Interviewer: A glutamine on a helix of serine–tRNA ligase from Methanobacteriaceae meets two loops of our starting nanobody at once. What surrounds it?

The target sequence is: MNLKDYLLLIEEISSIDLEANSIADSRRILAELNERERILNELKKSIKSDIKHVERNFLEKRRKINQDYANGRSPGIVSRVRGKSKVKELKKLEVEHVTTVQSYQEVKYMIDDLLLQVMDAKKPLNNYIKTRLGGF

The starting nanobody is: EVQLVESGGGLVQAGGSLRLSCAASGFLSLPYEMTWYRQAPGKEREWVAAIKLLGSKDYADSVKGRFTISRDNSKNTVYLQMNSLKPEDTAVYYCNVRLRSGPSGYEDYWGQGTQVTVSS

This is the structural model for those sequences.
Amino acid sequence: MNLKDYLLLIEEISSIDLEANSIADSRRILAELNERERILNELKKSIKSDIKHVERNFLEKRRKINQDYANGRSPGIVSRVRGKSKVKELKKLEVEHVTTVQSYQEVKYMIDDLLLQVMDAKKPLNNYIKTRLGGF
Amino acid sequence: EVQLVESGGGLVQAGGSLRLSCAASGFLSLPYEMTWYRQAPGKEREWVAAIKLLGSKDYADSVKGRFTISRDNSKNTVYLQMNSLKPEDTAVYYCNVRLRSGPSGYEDYWGQGTQVTVSS
């Protein structure tokens, strides 16, 4: 999945009405929270895998640049400036690498934050149900 | 570069209503929490209302039942609907967003504020 797909899913997961006025409401909202927790745990696994894939892709891009300059595949460049072109390409790639990984890490942290907020939202609903059923 | 732009402030008569907006930009993620604060002249900044990413809301006692916070995650915007305004609501209203800054850290970003003046 790309970053935009994660953000759209996070928006959808965040679209829940947490207000409960009865035991029936509390049970329905708990079921919705349980499903969101399940989905968030799947997204947590998916984002960890995507981060690893991004890292591998940048390693391969680095290898390709090094290979291309070693084999003389640079576009018609005078040899005395060839080293500067390689350094510039690698620097550009490293900036792109850091920026991309940081963006995926931010999405991973949002998933973790939502998991905590889901767990926190369940507590008062569970307590309300226990109190009403146990007290009568 | 994180930017927060508040709007919707102004002059209103007591009993009136205003809707504040704060549009956040310059980051990829959705804020963990978005918060409104206010500061009257010569007073300390006061927390007013907060809303979390999942939509959990909380209010200061002085505004409960009169103010409503909401957020639009597609626009990265937080709103404060202020009804039944009183002269004591007069203040500069500030928007705050709390963004994740690492595995266990957050950073707070602040807007420039928007003036709300309630005349009697």

Designer: That glutamine, Gln117, touches the binder's Tyr32 in CDR1 and Lys52 and Leu54 in CDR2. Beside it, the target's Ile16, Leu18, Leu114 and Val118 form a hydrophobic patch. CDR1 also reaches the target's Leu7 and Met110, while CDR3 meets its Tyr109 and Asp113. All structures and outcomes here are computed rather than measured, and may be mistaken.

Interviewer: What does alanine in place of Gly102, in CDR3, do?

Designer: It is predicted to be tolerated, with no gain, so the starting design remains our reference, the best so far. Both residues only graze the target's Tyr109, and the added methyl finds no new partner.

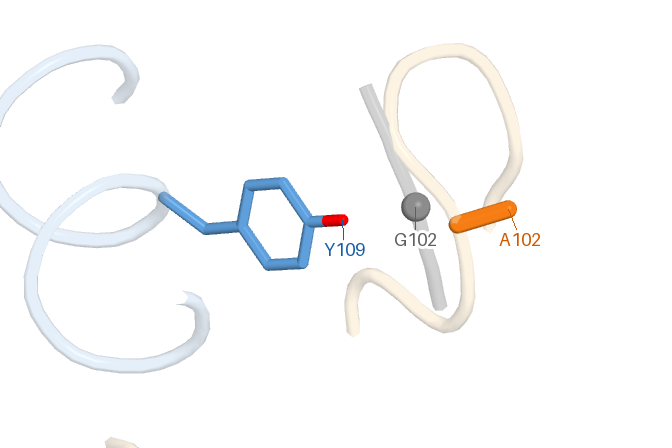
Alanine in place of Gly102 near Tyr109, with the old residue gray, the new side chain orange and the target's residues blue. Only one of the repeated predictions is pictured each time, with dashes for its possible hydrogen bonds; the text counts only contacts that most of the models share.

Interviewer: And methionine in place of Pro103, next door?

Designer: That design ranks about the same, and proline stays. The flexible methionine rests against the target's Tyr109, as the proline ring does.

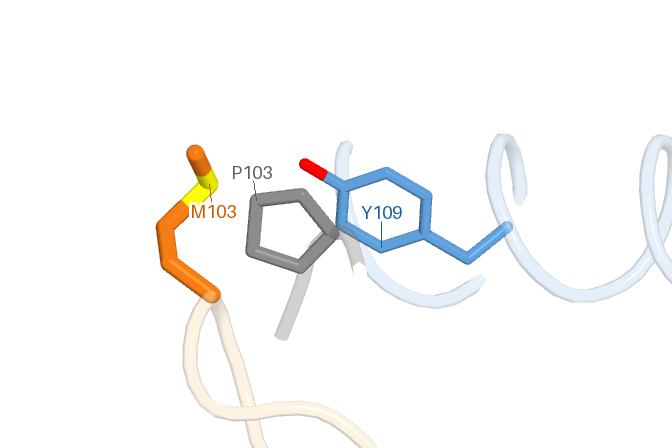
Methionine in place of Pro103 by the target's Tyr109, with the old binder laid onto the new pose.

Interviewer: In CDR2, what about threonine in place of Lys52?

Designer: This ranks better and becomes the reference. Both residues lie against the target's Gln117, but the binder's Leu53 gains a backbone hydrogen bond to the target's Ser14. A shorter, uncharged side chain may let the loop settle more favorably.

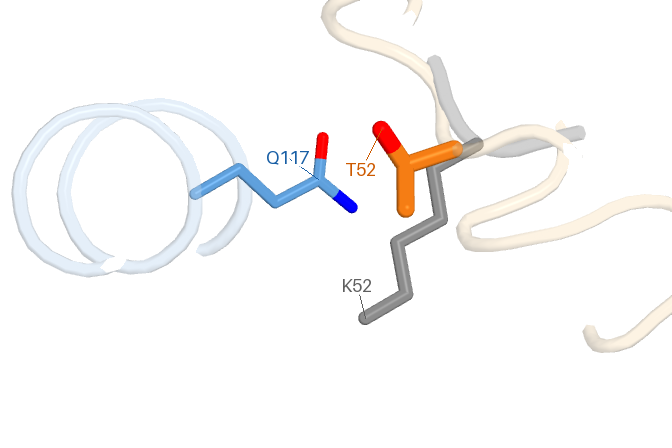
Threonine in place of Lys52, with the target's Gln117.

Interviewer: Suppose CDR1 takes methionine in place of Leu28 and valine in place of Leu30?

Designer: The pair is predicted to impair binding, so both leucines stay. In the reference, Leu28 sits against the target's Ser103 and Leu30 against its Met110; the replacements hardly reach those partners. Looser packing is a plausible cause, though neither mutation can be blamed individually.

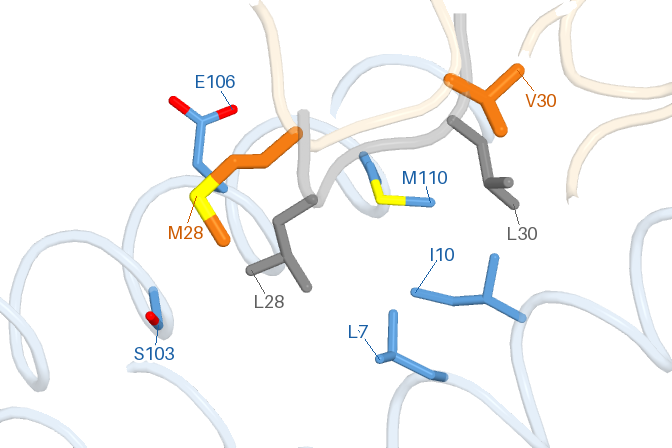
Methionine in place of Leu28 and valine in place of Leu30, with the target's Leu7, Ser103 and Met110.

Interviewer: How does glycine in place of Leu54, in CDR2, fare?

Designer: It is far less likely to bind, by the model. Leu54 nestles among the target's Ile16, Leu18, Leu114, Gln117 and Val118, with a backbone hydrogen bond to Gln117. With glycine, the nanobody cannot be placed reliably, probably because nothing covers that hydrophobic patch.

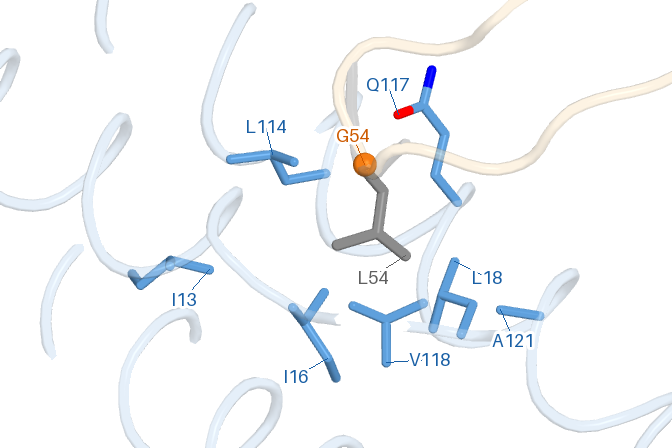
Glycine in place of Leu54, laid onto the earlier pose, with the target's Ile16, Leu18, Leu114, Gln117 and Val118.

Interviewer: And aspartate in place of the adjacent Gly55?

Designer: That ranks far worse. Glycine just brushes the target's Leu18, and the aspartate design has no dependable binding arrangement. A charge may be costly beside the hydrophobic patch, or the loop may need glycine's backbone freedom; the contacts don't settle it.

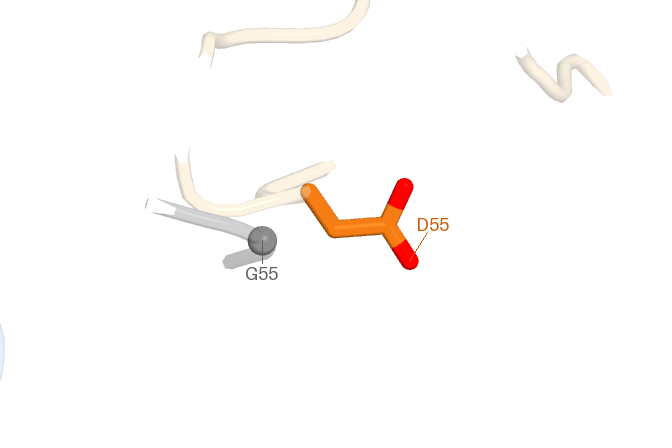
Aspartate in place of Gly55, with no target residue close enough to draw.

Interviewer: What happens with arginine in place of Ser29, in CDR1?

Designer: The ranking is essentially unchanged, so serine stays. Arginine keeps the contact with the target's Met110 and adds its Glu106. At the target's Ser14, the binder's Leu53 trades its hydrogen bond for packing, and the binder's Asn73 gains a hydrogen bond. Extra contacts need not bring an advantage.

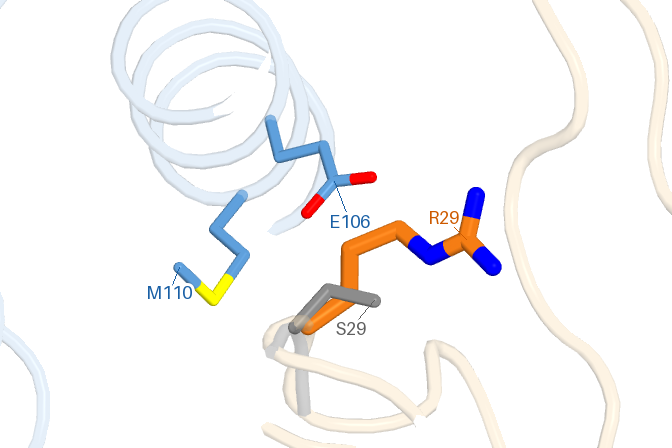
Arginine in place of Ser29, with the target's Glu106 and Met110.

Interviewer: What about tryptophan in place of Leu30 with threonine in place of Leu53, spanning CDR1 and CDR2?

Designer: Together they are predicted to be very damaging. Tryptophan loses leucine's contact with the target's Met110 and finds no stable substitute. Threonine still meets the target's Leu114 and Gln117 but drops the bond to Ser14. Gln117 also loses its bond with the binder's Tyr32 and its packing with Thr52. Either mutation could be responsible.

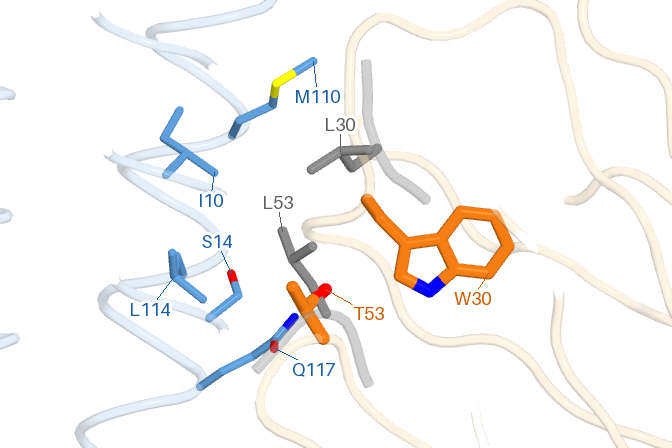
Tryptophan in place of Leu30 and threonine in place of Leu53, with the target's Ser14, Met110, Leu114 and Gln117.

Interviewer: Back in CDR3, tryptophan in place of Pro103?

Designer: This design ranks far worse. Tryptophan only skims the target's Tyr109, where proline and methionine both pack, so its rigid bulk may fit poorly. The binder's Thr52 also leaves the target's Gln117, although framework Ser74 gains a backbone hydrogen bond to the target's Glu11.

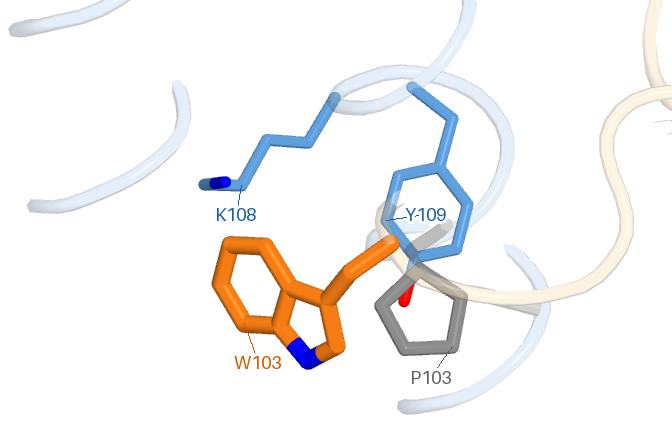
Tryptophan in place of Pro103, with the target's Lys108 and Tyr109.

Interviewer: And phenylalanine in place of Leu28, in CDR1?

Designer: It is predicted to be advantageous and joins Thr52 in the reference. Where leucine rests on the target's Ser103, phenylalanine also reaches its Leu3, Leu7, Glu106 and Val107. The broad ring seems to bridge two helical stretches, covering nonpolar side chains on both.

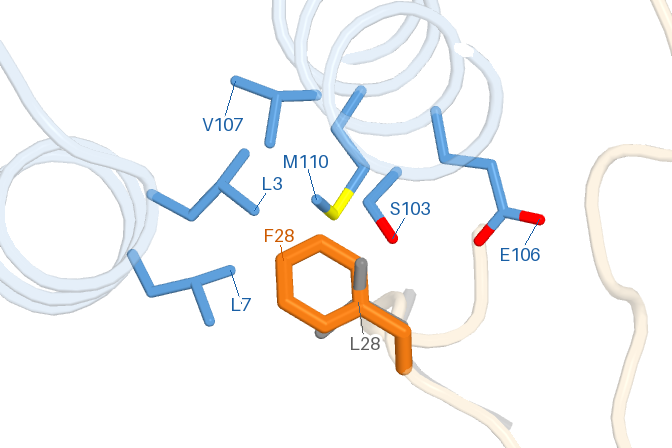
Phenylalanine in place of Leu28, with the target's Leu3, Leu7, Ser103, Glu106 and Val107.

Interviewer: What does tryptophan in place of Leu54 do?

Designer: By the model, binding becomes far less likely. Leucine's fit around the target's Leu114 and Val118 gives way to no trustworthy placement at all. Tryptophan is hydrophobic too, so size and shape apparently matter here.

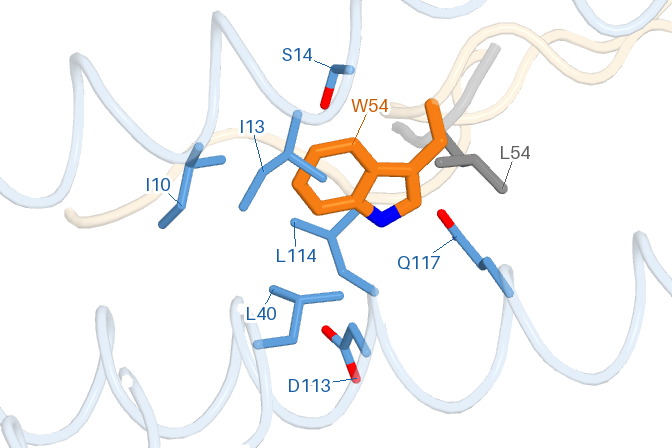
Tryptophan in place of Leu54, laid onto the earlier pose, with the target's Ile13, Ser14, Leu114 and Gln117.

Interviewer: How about phenylalanine in place of both Ser29 and Tyr32, in CDR1?

Designer: The combination ranks far worse. Phe29 extends beyond the target's Met110 to Ser103, Glu106 and Val107, but the binder's Phe28 loses Val107, suggesting that the rings compete. Phe32 keeps tyrosine's packing on the target's Asp113 and Gln117 without the backbone hydrogen bond to Gln117. The binder's Leu53 also loses its bond to the target's Ser14.

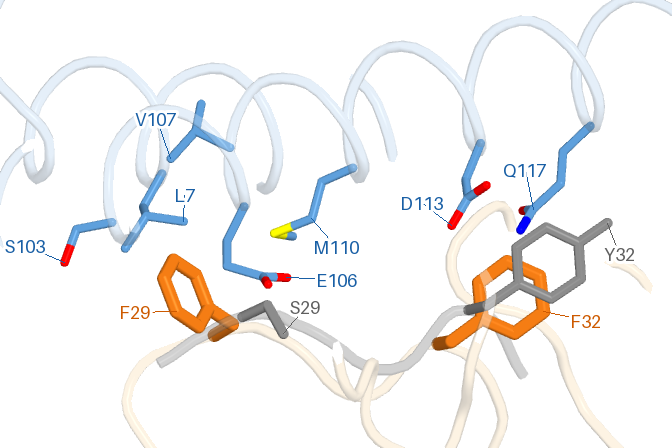
Phenylalanine in place of Ser29 and Tyr32, with the target's Val107, Met110, Asp113 and Gln117.

Interviewer: And tryptophan in place of Tyr32?

Designer: That is predicted to impair binding severely. It still lies against the target's Asp113 and Gln117, but the backbone bond to Gln117 disappears. The binder's Thr52 and Tyr106 lose hold of Gln117 and Asp113, respectively. The larger ring may crowd this polar cluster.

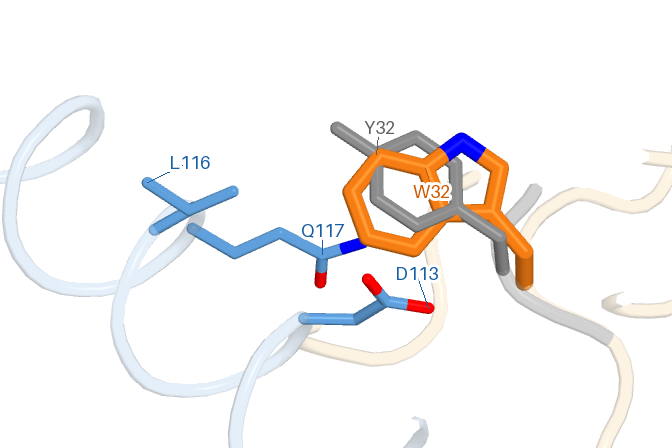
Tryptophan in place of Tyr32, with the target's Asp113, Leu116 and Gln117.

Interviewer: What about glutamine in place of Leu54?

Designer: It ranks far below the reference, and no convincing complex emerges. Glutamine is roughly leucine's size, but its polar amide presumably suits the target's hydrophobic patch poorly. Taken with glycine and tryptophan, this suggests a need for both moderate size and nonpolar character.

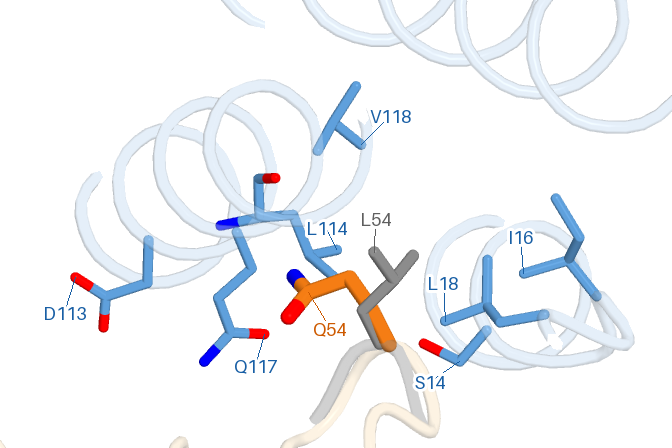
Glutamine in place of Leu54, laid onto the earlier pose, with the target's Ile16, Leu18, Leu114 and Val118.

Interviewer: And phenylalanine in place of Ser29, by itself?

Designer: The mutation is predicted to be highly damaging. Serine sits against the target's Met110, whereas this design finds no reliable position. So Phe29 can do harm without Phe32. Since arginine is tolerated in an earlier reference, the trouble may be a rigid ring beside Phe28 more than size alone.

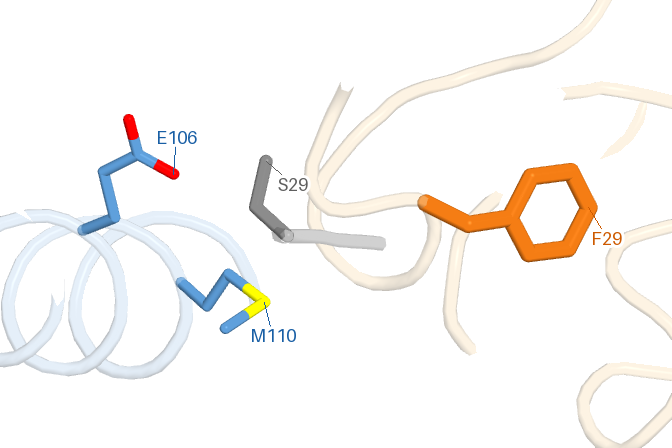
Phenylalanine in place of Ser29, laid onto the earlier pose, with the target's Glu106 and Met110.

Interviewer: In CDR3, what follows from phenylalanine in place of Arg100?

Designer: The model makes this design far less likely to bind. Arginine leans on the target's Tyr109 and forms a salt bridge with its Asp113. Phenylalanine touches both, plus Met110, but cannot pair with the charge, which probably matters. The binder's Tyr32 also loses the target's Gln117, while Thr52 exchanges packing there for a hydrogen bond.

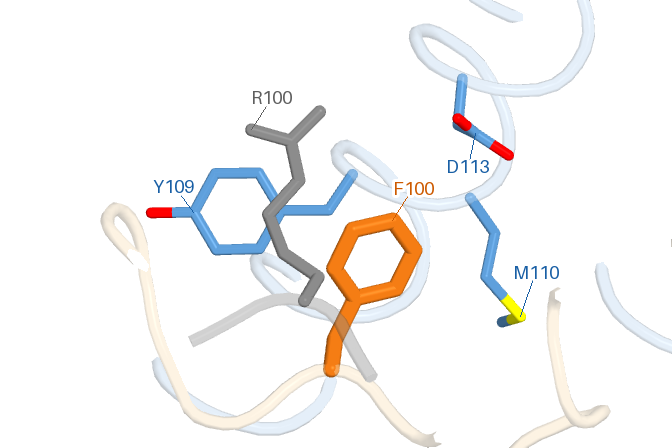
Phenylalanine in place of Arg100, with the target's Tyr109, Met110 and Asp113.

Interviewer: What about serine in place of Tyr32, in CDR1, with leucine in place of Ser56, in CDR2?

Designer: The pair is predicted to improve binding and becomes the reference. Ser32 keeps the backbone bond to the target's Gln117 and adds hydrogen bonds to Asp113 and Gln117. Leu56 packs against the target's Leu18, Gln117 and Ala121, where serine only grazes Leu18 and Ala121. The binder's Thr52 gains a hydrogen bond, while its Leu53 and Tyr106 each lose one and Pro103 loses its packing. Better polar pairing, wider hydrophobic cover or both could explain the gain.

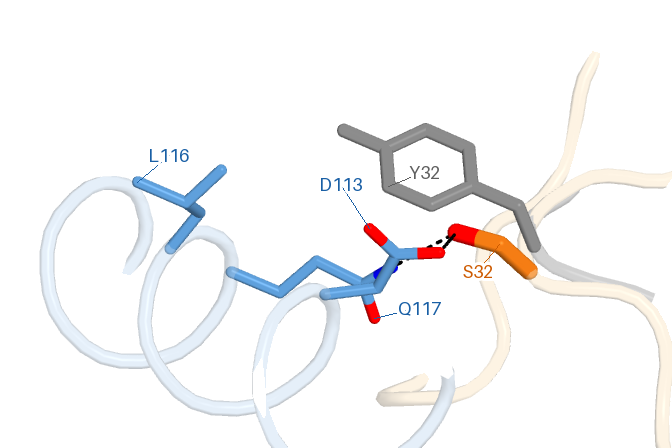
Serine in place of Tyr32, with the target's Asp113, Leu116 and Gln117.

Interviewer: Which design is best overall?

Designer: That one, carrying Phe28, Ser32, Thr52 and Leu56. It ranks far better than the start, and its interface is predicted with confidence.

Its sequence is: EVQLVESGGGLVQAGGSLRLSCAASGFFSLPSEMTWYRQAPGKEREWVAAITLLGLKDYADSVKGRFTISRDNSKNTVYLQMNSLKPEDTAVYYCNVRLRSGPSGYEDYWGQGTQVTVSS

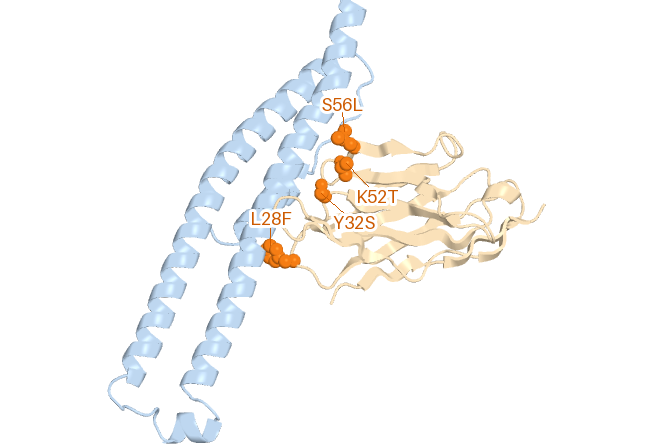
The whole final complex, with the target pale blue, the binder pale orange and side chains that differ from the start as orange spheres.

Interviewer: So what does this target want from a binder?

Designer: The predictions favor leucine at binder position 54 on the hydrophobic patch, flanked by Leu53, Gly55 and Leu56, and phenylalanine at 28 against the target's Leu3, Leu7 and Val107. Between these patches they favor polar partners: small hydroxyl side chains at 32 and 52 around the target's Gln117, and Arg100 paired with its Asp113. Ser32 and Leu56 are supported only as a pair.

They argue against a tiny, polar or oversized residue at binder position 54, aspartate at 55, phenylalanine at 29 or 100, and tryptophan at 32 or 103. Above all, they favor covering the target's nonpolar patches while preserving the polar bonds at Asp113 and Gln117.